Mutating an antibody against a bacterial SCP orthologue domain-containing protein

The target was a bacterial SCP orthologue domain-containing protein, with this sequence: MQGRTALAGWVGGDRERSTVATAVRYSLEELGLVAPGRSVEVRVPPYGAVQVIAGQVHRRGTPPNVVEMSADTWLALVVGELGWDEALSSGSVSASGGRSDLTPYLPLMRSPR

The starting antibody had these heavy and light variable domains: VH: QVQLQESGPGLVKPSETLSLTCTVSGFSDWLYKLHWVRQAPGKGLEWLGVIVNDIFRYYNTPFTSRLTISVDTSKNQFSLKLSSVTAADTAVYYCARRDMTGEMHWGQGTLVTVSS VL: EIVLTQSPDFQSVTPKEKVTITCRASQSVSFFLHWYQQKPDQSPKLLIKHASILESGIPSRFSGSGSGTDFTLTINSLEAEDAATYYCQQSYSNPWTFGQGTKLEIK

The predicted pose of the binder on its target:
């Protein structure tokens, strides 16, 4: 299943595990392309994670900033149903470290090419 | 401020096509999610469908054969066409938009009466 | 489709009282549950988004809670202008659905 098709299915209400998994992995990969770097790790368990955003990393190259959320939260942010500041204030996103703002890169569905 | 306004004929004959346009003013963002919702007199709200970025369209099950939702981003407009209308389609029709922060904005609504 | 059932259908209330309206979903909608207020001859007005997030410009006497299948809208000190019909709405799956509505009137 291609990532764009899976994301469209999720927007339409498809909640099958394979659709969710493909949509999450696709959108995390897209975030990595839009915001390259290793200073922030965005985690969406159990489906995947990506390292993004230029900046300082720990000595071993691990990100100093970790952002974690459910697939529902991540995909809602990707398609613009939920705003980043609202997700943080409601507790839908768990963030650690001093720098984890994804606002500049969301939503990802703005103009797919 | 984002504002939405519905327009179209207030009276439609049975078996004909109901056609409405929603104009979105203050639109500086690209178009994300646009909804049509209706409310029959004295009844609750009924979701008709959504269009997402002129790519994805989802219609409520009873309307899948009769409803078309479309968008023209160059004119900041989106449209509803409902074919083969009956008196049961008499309602106030609302357009609504969810913005990039997740806020929902509603039009003022327009009454459409289906009558001979 | 996901059916939303509100309770009560109707309530006559005294100003300054606490009012609680519930919404039960036939299956989980996660946190994708929203509350609307509608006054006669007006469009619906979003009060609470995503179960608990208060919309800009909405008085703090309104609050929401819940997740999954059980959700609550609370008005902590009812004002006269709060007489309206209240709807819950889910955006979790297609079709997106509304509850049947709860009408509040002032005694």
């Amino acid at each position: 299943m291609q990532g764009r098709t899976a994301l469209a299915g999720w927007v339409g209400g498809d909640r099958e595990r394979s659709t969710v998994a493909t949509a999450v992995r696709y959108s995390l990969e897209e975030l990595g392309l839009v915001a390259p770097g290793r200073s922030v790790e965005v985690r969406v368990p159990p489906y995947g994670a990506v390292q993004v955003i230029a900046g300082q990393v720990h000595r071993r190259g691990t990100p100093p900033n970790v952002v974690e959320m459910s697939a529902d939260t991540w995909l809602a942010l990707v398609v613009g149903e939920l705003g980043w500041d609202e997700a943080l204030s409601s507790g839908s996103v768990s963030a650690s470290g001093g720098r984890s703002d994804l606002t500049p890169y969301l939503p990802l569905m703005r103009s797919p090419r | 401020q984002v504002q939405l306004q519905e327009s179209g004929p207030g009276l439609v004959k049975p078996s004909e096509t109901l056609s409405l346009t929603c104009t979105v003013s203050g639109f500086s963002d690209w178009l994300y999610k646009l909804h049509w919702v209706r409310q029959a007199p004295g009844k609750g709200l009924e979701w008709l469908g959504v269009i997402v970025n002129d790519i994805f369209r989802y219609y409520n099950t009873p309307f899948t054969s009769r409803l078309t939702i479309s968008v023209d981003t160059s004119k900041n407009q989106f449209s509803l066409k409902l074919s083969s209308v009956t008196a049961a389609d008499t309602a106030v029709y609302y357009c609504a938009r969810r913005d990039m922060t997740g806020e929902m904005h509603w039009g003022q609504g327009t009454l459409v009466t289906v009558s001979s | 489709e996901i059916v939303l059932t509100q309770s009560p259908d109707f309530q006559s209330v005294t100003p300054k009282e606490k009012v609680t309206i519930t919404c039960r979903a036939s299956q989980s909608v996660s946190f994708f549950l929203h509350w609307y207020q509608q006054k006669p001859d007006q469009s619906p007005k979003l009060l609470i988004k995503h179960a608990s997030i208060l919309e800009s410009g909405i008085p703090s006497r309104f609050s929401g809670s819940g997740s999954g299948t059980d959700f609550t809208l609370t008005i902590n000190s009812l004002e006269a202008e709060d007489a309206a019909t209240y709807y819950c709405q889910q955006s979790y799956s297609n079709p997106w659905t509304f509850g049947q509505g709860t009408k509040l009137e002032i005694k």

All the structures and binding effects described here were computed, and none was measured.

The first design changed heavy isoleucine 55 to valine and heavy threonine 101 to phenylalanine, counting sequentially along each chain. The pair was predicted to be harmless but no help, so the start remained the running best. Heavy residue 55 went from grazing target Arg4 to grazing target Thr5, and heavy Phe101 only brushed target Gly80, leaving both positions marginal.

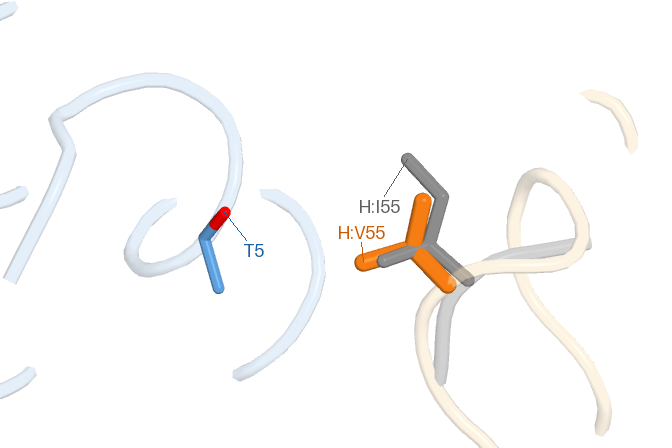
Heavy isoleucine 55 to valine near target Thr5, with the old binder laid onto the new pose, the old side chain gray, the new one orange and the target blue. Here and below, any dashes link polar atoms that lie close in one sampled model; the text follows the consensus of the predictions, so the two can differ.

Next came heavy tyrosine 32 to glutamate, which left predicted binding about the same and was not kept. Neither side chain made a lasting contact with the target, which may explain why such different chemistry was tolerated.

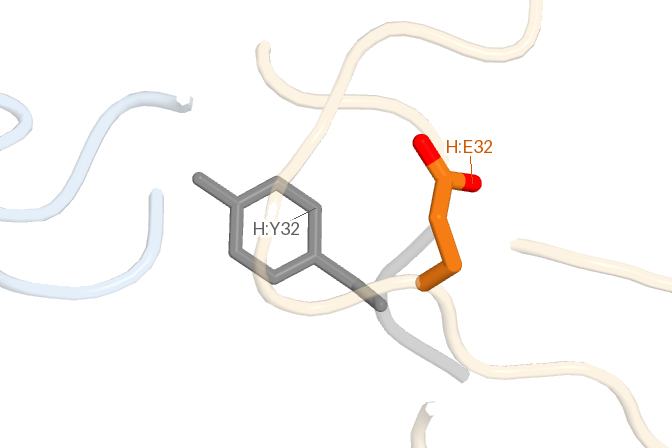
Heavy tyrosine 32 to glutamate, with the old binder laid onto the new pose and no target residue near enough to draw.

Changing heavy lysine 33 to arginine was predicted to improve binding, and this design became the running best. The lysine had formed a salt bridge with target Glu81. Arginine kept it, while also resting against target Val11 and hydrogen bonding to the backbone of target Val79. Its broad guanidinium group can donate hydrogen bonds in several directions, which probably let it serve two partners at once.

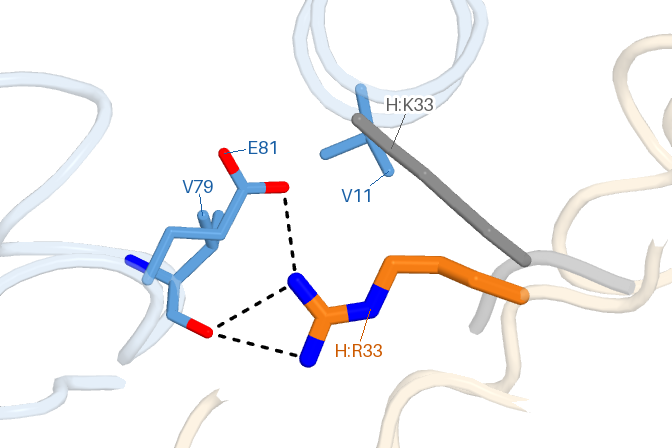
Heavy lysine 33 to arginine among target Val11, Val79 and Glu81, with the old binder overlaid on the new pose.

The next design combined heavy aspartate 29 to tyrosine with light asparagine 94 to tyrosine. It was expected to be a much weaker binder and was dropped. Heavy Tyr29 gained a hydrogen bond to the backbone of target Val79, and light residue 94 moved its hydrogen bond from the backbone of target Gly12 to that of Val11. Meanwhile, heavy Val52 and Ile55 lost their packing against the target helix bearing Thr5 and Ala8. Fitting in the larger rings may have disturbed that packing, though neither mutation could be blamed alone.

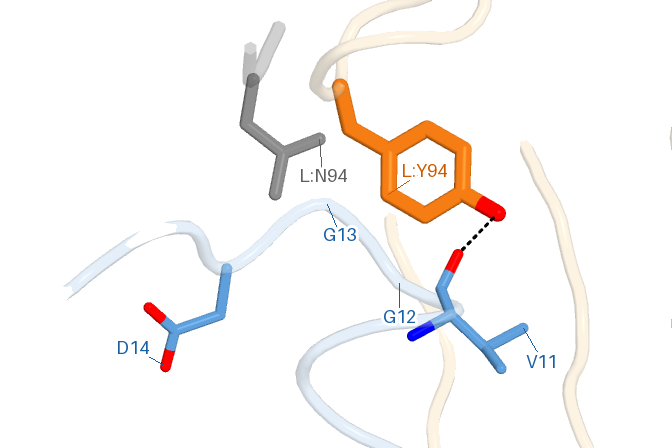
Light asparagine 94 to tyrosine beside target Val11, Gly12, Gly13 and Asp14.

Light phenylalanine 31 to tyrosine, together with light phenylalanine 32 to asparagine, was inferior to the running best by the score. Both original rings had lain against target Asp72, with light Phe31 also covering target Thr73 and light Phe32 meeting target Trp10. Afterward, the tyrosine merely skimmed target Ser92 and the asparagine hardly reached Asp72. The more polar pair apparently could not replace that close packing.

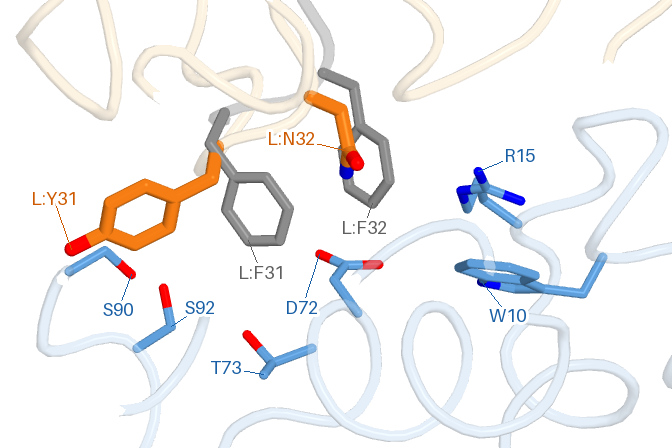
Light phenylalanine 31 to tyrosine and phenylalanine 32 to asparagine, with target Trp10, Asp72, Thr73 and Ser92.

Heavy tryptophan 30 to phenylalanine was predicted to be harmless, though without a gain, and the tryptophan stayed. It had touched target Leu7, Met109, Arg110 and Ser111 and hydrogen bonded to the backbone of Leu108 and Met109. Phenylalanine lacked those bonds but lay against target Arg4 and Met109, which suggested that a nonpolar ring could do much of the work here.

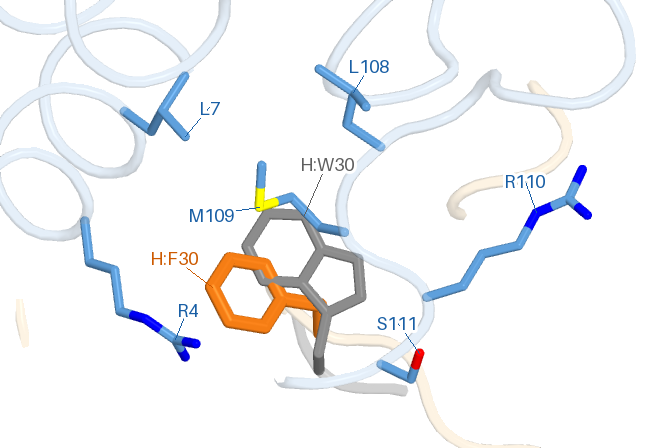
Heavy tryptophan 30 to phenylalanine near target Arg4, Leu7 and Leu108 through Ser111.

Light phenylalanine 32 to glycine was predicted to impair binding and was set aside. With no side chain, the position lost its hold on target Trp10 and Asp72, and the backbone hydrogen bond from light Ser91 to target Arg15 also disappeared. As a single mutation, this pointed directly to the value of the phenylalanine, although glycine's flexibility may have added to the cost.

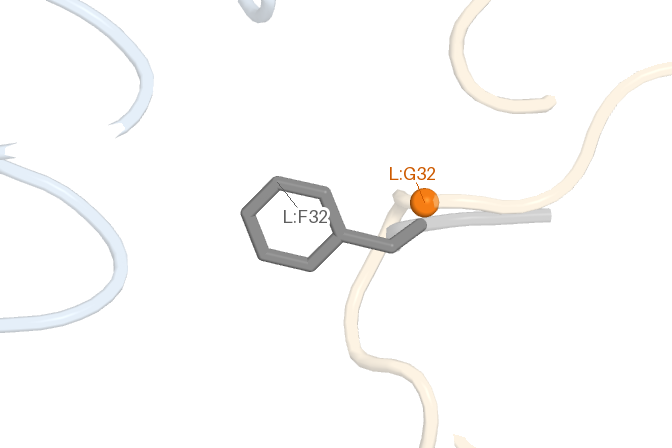
Light phenylalanine 32 to glycine, with the old binder placed on the new pose and no target residue within drawing range.

Then came heavy methionine 100 to leucine with heavy threonine 101 to serine. This design was superior by the score, and both mutations joined heavy Arg33 in the running best. Methionine had leaned on target Pro107, whereas leucine reached both Pro107 and Arg110. Serine, like threonine, only brushed target Gly80. The branched, less flexible leucine may have fitted this target loop better, but the two mutations were not separated.

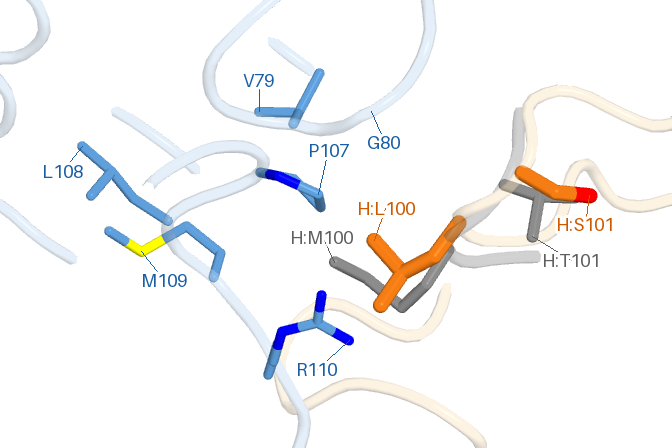
Heavy methionine 100 to leucine and threonine 101 to serine, with target Val79, Gly80 and Pro107 through Arg110.

Returning heavy arginine 33 to lysine and heavy leucine 100 to methionine was predicted to be harmful, so the running best stood. Lysine retained the contact with target Val11 and the salt bridge to Glu81, but lacked the hydrogen bond to the Val79 backbone. Methionine still reached target Pro107 and Arg110 and added Met109. The missing hydrogen bond was therefore a plausible cause, in keeping with the earlier result for arginine alone.

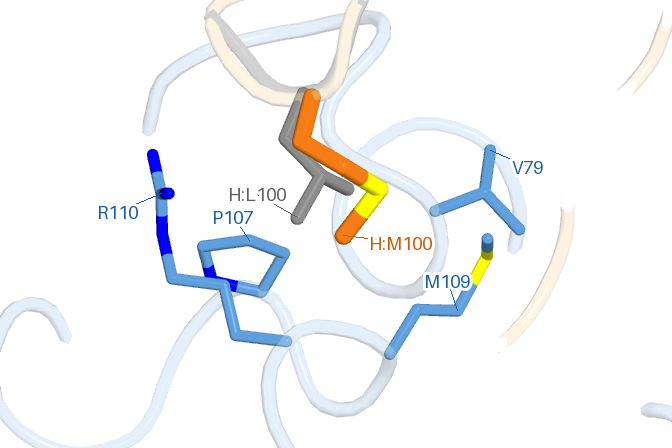
Heavy leucine 100 to methionine among target Val79, Pro107, Met109 and Arg110.

With light phenylalanine 32 to arginine and light isoleucine 53 to valine, the design was far inferior by the score and was discarded. Arginine stayed against target Trp10 and formed salt bridges with Asp72 and Glu81, while valine preserved the contact with target Glu86. Heavy Leu31 lost target Met109, but the contacts did not readily explain so large a drop. Burying a charge means stripping away its water, a cost that salt bridges do not always repay.

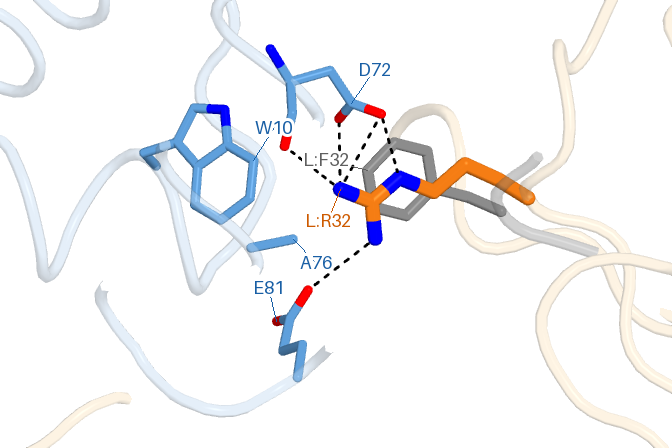
Light phenylalanine 32 to arginine beside target Trp10, Asp72, Ala76 and Glu81.

Light serine 30 to aspartate was paired with light phenylalanine 31 to leucine. The result was expected to be a weaker binder than the running best. Where the small, neutral serine had been, aspartate put a negative charge close to target Asp72. Leucine gave up the ring's packing on target Asp72 and Thr73 and only grazed Ser92. Repulsion and lost packing could each have contributed.

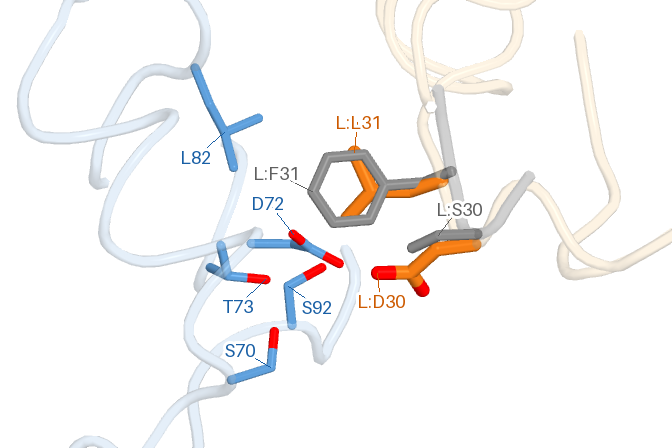
Light serine 30 to aspartate and phenylalanine 31 to leucine, with target Ser70, Asp72, Thr73, Leu82 and Ser92.

Heavy leucine 31 to asparagine, along with light phenylalanine 31 to arginine, was predicted to impair binding severely, and neither was kept. The leucine had nestled among target Leu7, Ala8 and Met109, a hydrophobic patch on which the polar asparagine found no stable footing. The arginine left target Asp72 and Thr73 for glancing contacts with Ser90 and Ser92. Heavy Trp30 and Leu100 lost packing too, so the large effect probably reflected loosening across both chains.

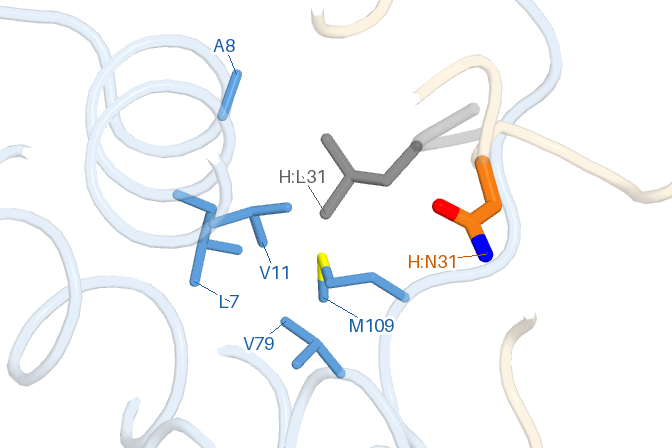
Heavy leucine 31 to asparagine among target Leu7, Ala8, Val11, Val79 and Met109.

Another design changed heavy leucine 100 to methionine and light glutamate 55 to valine. It was predicted to be harmful and went no further. Methionine settled on target Val79 in place of Pro107 and Arg110, and heavy Arg33 lost its hydrogen bond to Val79, although heavy Arg98 gained a salt bridge with target Glu81. Light residue 55 had no persistent target contact in either form. That made methionine the likelier cause, without excluding an indirect effect of valine.

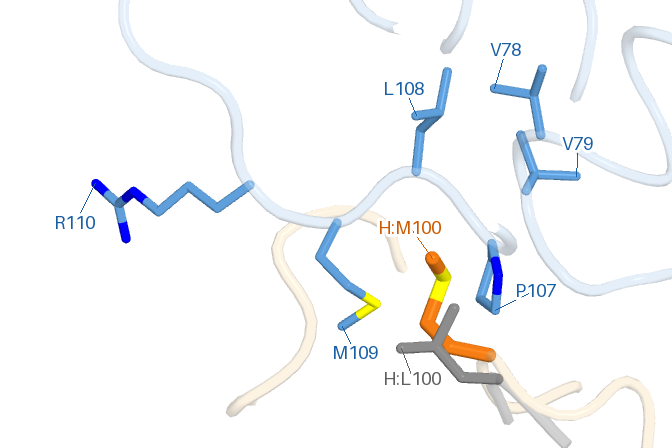
Heavy leucine 100 to methionine with target Val78, Val79 and Pro107 through Arg110.

Heavy serine 101 to aspartate and light phenylalanine 32 to isoleucine came next, and were far inferior to the running best by the score. The serine had sat at the edge of target Gly80, and the phenylalanine against target Trp10 and Asp72. The mutated antibody could not be placed reliably on the target, so there were no new contacts to explain the result.

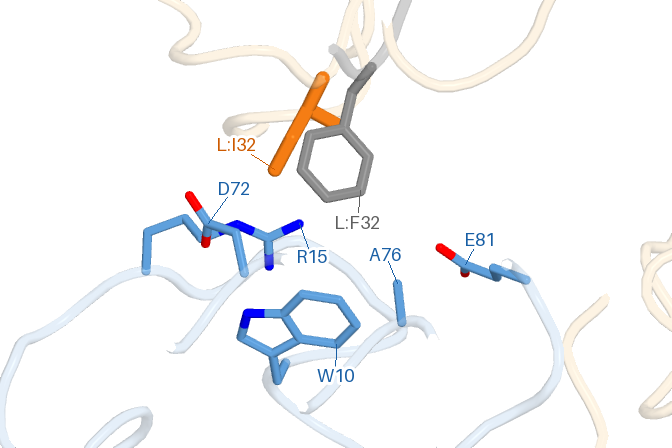
Light phenylalanine 32 to isoleucine, drawn with target Trp10, Arg15, Asp72, Ala76 and Glu81.

With heavy tryptophan 30 to tyrosine, the antibody was expected to be a weaker binder, and tryptophan again stayed. Tyrosine lay along target Met109 through Pro112 but gave up Arg4 and Leu7, while heavy Leu100 lost target Pro107 and Arg110. Since phenylalanine had been tolerated in an earlier design, a smaller ring alone seemed an unlikely explanation. The hydroxyl may have favored a placement that no longer spanned the target's helix and loop.

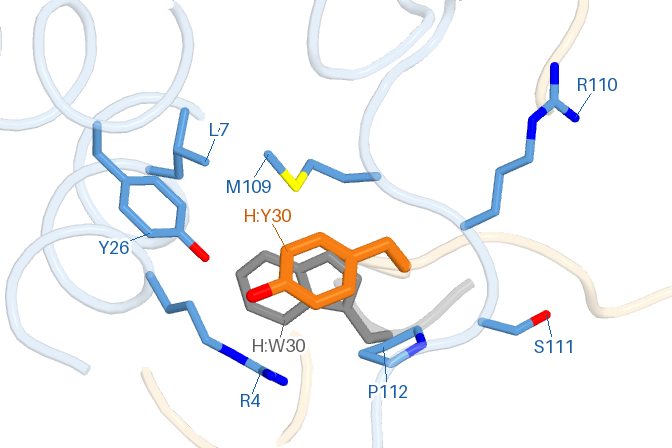
Heavy tryptophan 30 to tyrosine near target Arg4, Leu7, Tyr26 and Met109 through Pro112.

Heavy asparagine 53 to threonine, combined with heavy phenylalanine 56 to tyrosine, was predicted to be helpful and became the running best. Heavy residue 53 made no steady contact before or after. Tyrosine kept the ring's contacts with target Gly9, Gly12 and Asp14 and added Ala8. Elsewhere, heavy Leu31 gained target Val11, while light His50 lost a hydrogen bond to the backbone of target Glu81. Glycine and alanine leave a helix surface open to a flat ring, so fuller packing there may have helped, though neither mutation was tested alone.

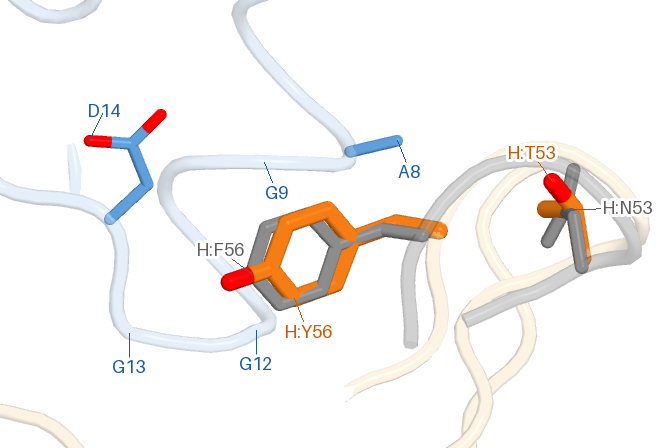
Heavy phenylalanine 56 to tyrosine and asparagine 53 to threonine, with target Ala8, Gly9, Gly12, Gly13 and Asp14.

That design was the best overall, with a confidently modelled interface, and was expected to be a much stronger binder than the start. It carried heavy Arg33, Thr53, Tyr56, Leu100 and Ser101 with an unchanged light chain, giving this sequence: VH: QVQLQESGPGLVKPSETLSLTCTVSGFSDWLYRLHWVRQAPGKGLEWLGVIVTDIYRYYNTPFTSRLTISVDTSKNQFSLKLSSVTAADTAVYYCARRDLSGEMHWGQGTLVTVSS VL: EIVLTQSPDFQSVTPKEKVTITCRASQSVSFFLHWYQQKPDQSPKLLIKHASILESGIPSRFSGSGSGTDFTLTINSLEAEDAATYYCQQSYSNPWTFGQGTKLEIK

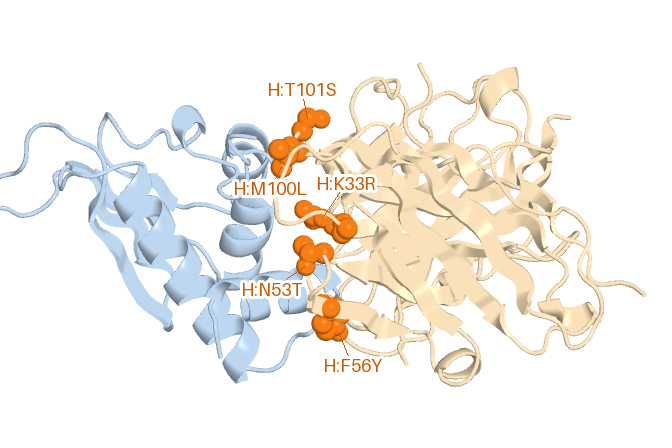
The whole final complex, with the target pale blue, the binder pale orange and the side chains that differ from the start as orange spheres.

Taken together, the predictions favored nonpolar packing around a well-placed positive charge. The clearest preference was for arginine at heavy 33, linking target Glu81 and the Val79 backbone. Around it, they favored tryptophan or phenylalanine at heavy 30 against target Met109, and leucine at heavy 31 on the patch around target Leu7. Leucine at heavy 100 by target Pro107 and tyrosine at heavy 56 over target Gly9 and Gly12 were favored alongside heavy Ser101 and Thr53. In the light chain, the predictions favored phenylalanines at 31 and 32, covering target Asp72 and Trp10, with neutral serine at 30. Of these preferences, only those at heavy 30, heavy 33 and light 32 had support from single mutations.

The predictions argued against tyrosine at heavy 30 and against removing the ring at light 32. Paired mutations also cautioned against a negative charge beside target Asp72, polar replacements at position 31 of either chain, and tyrosines at heavy 29 and light 94 together. New salt bridges and hydrogen bonds were no guarantee of better predicted binding when existing packing was lost along the way.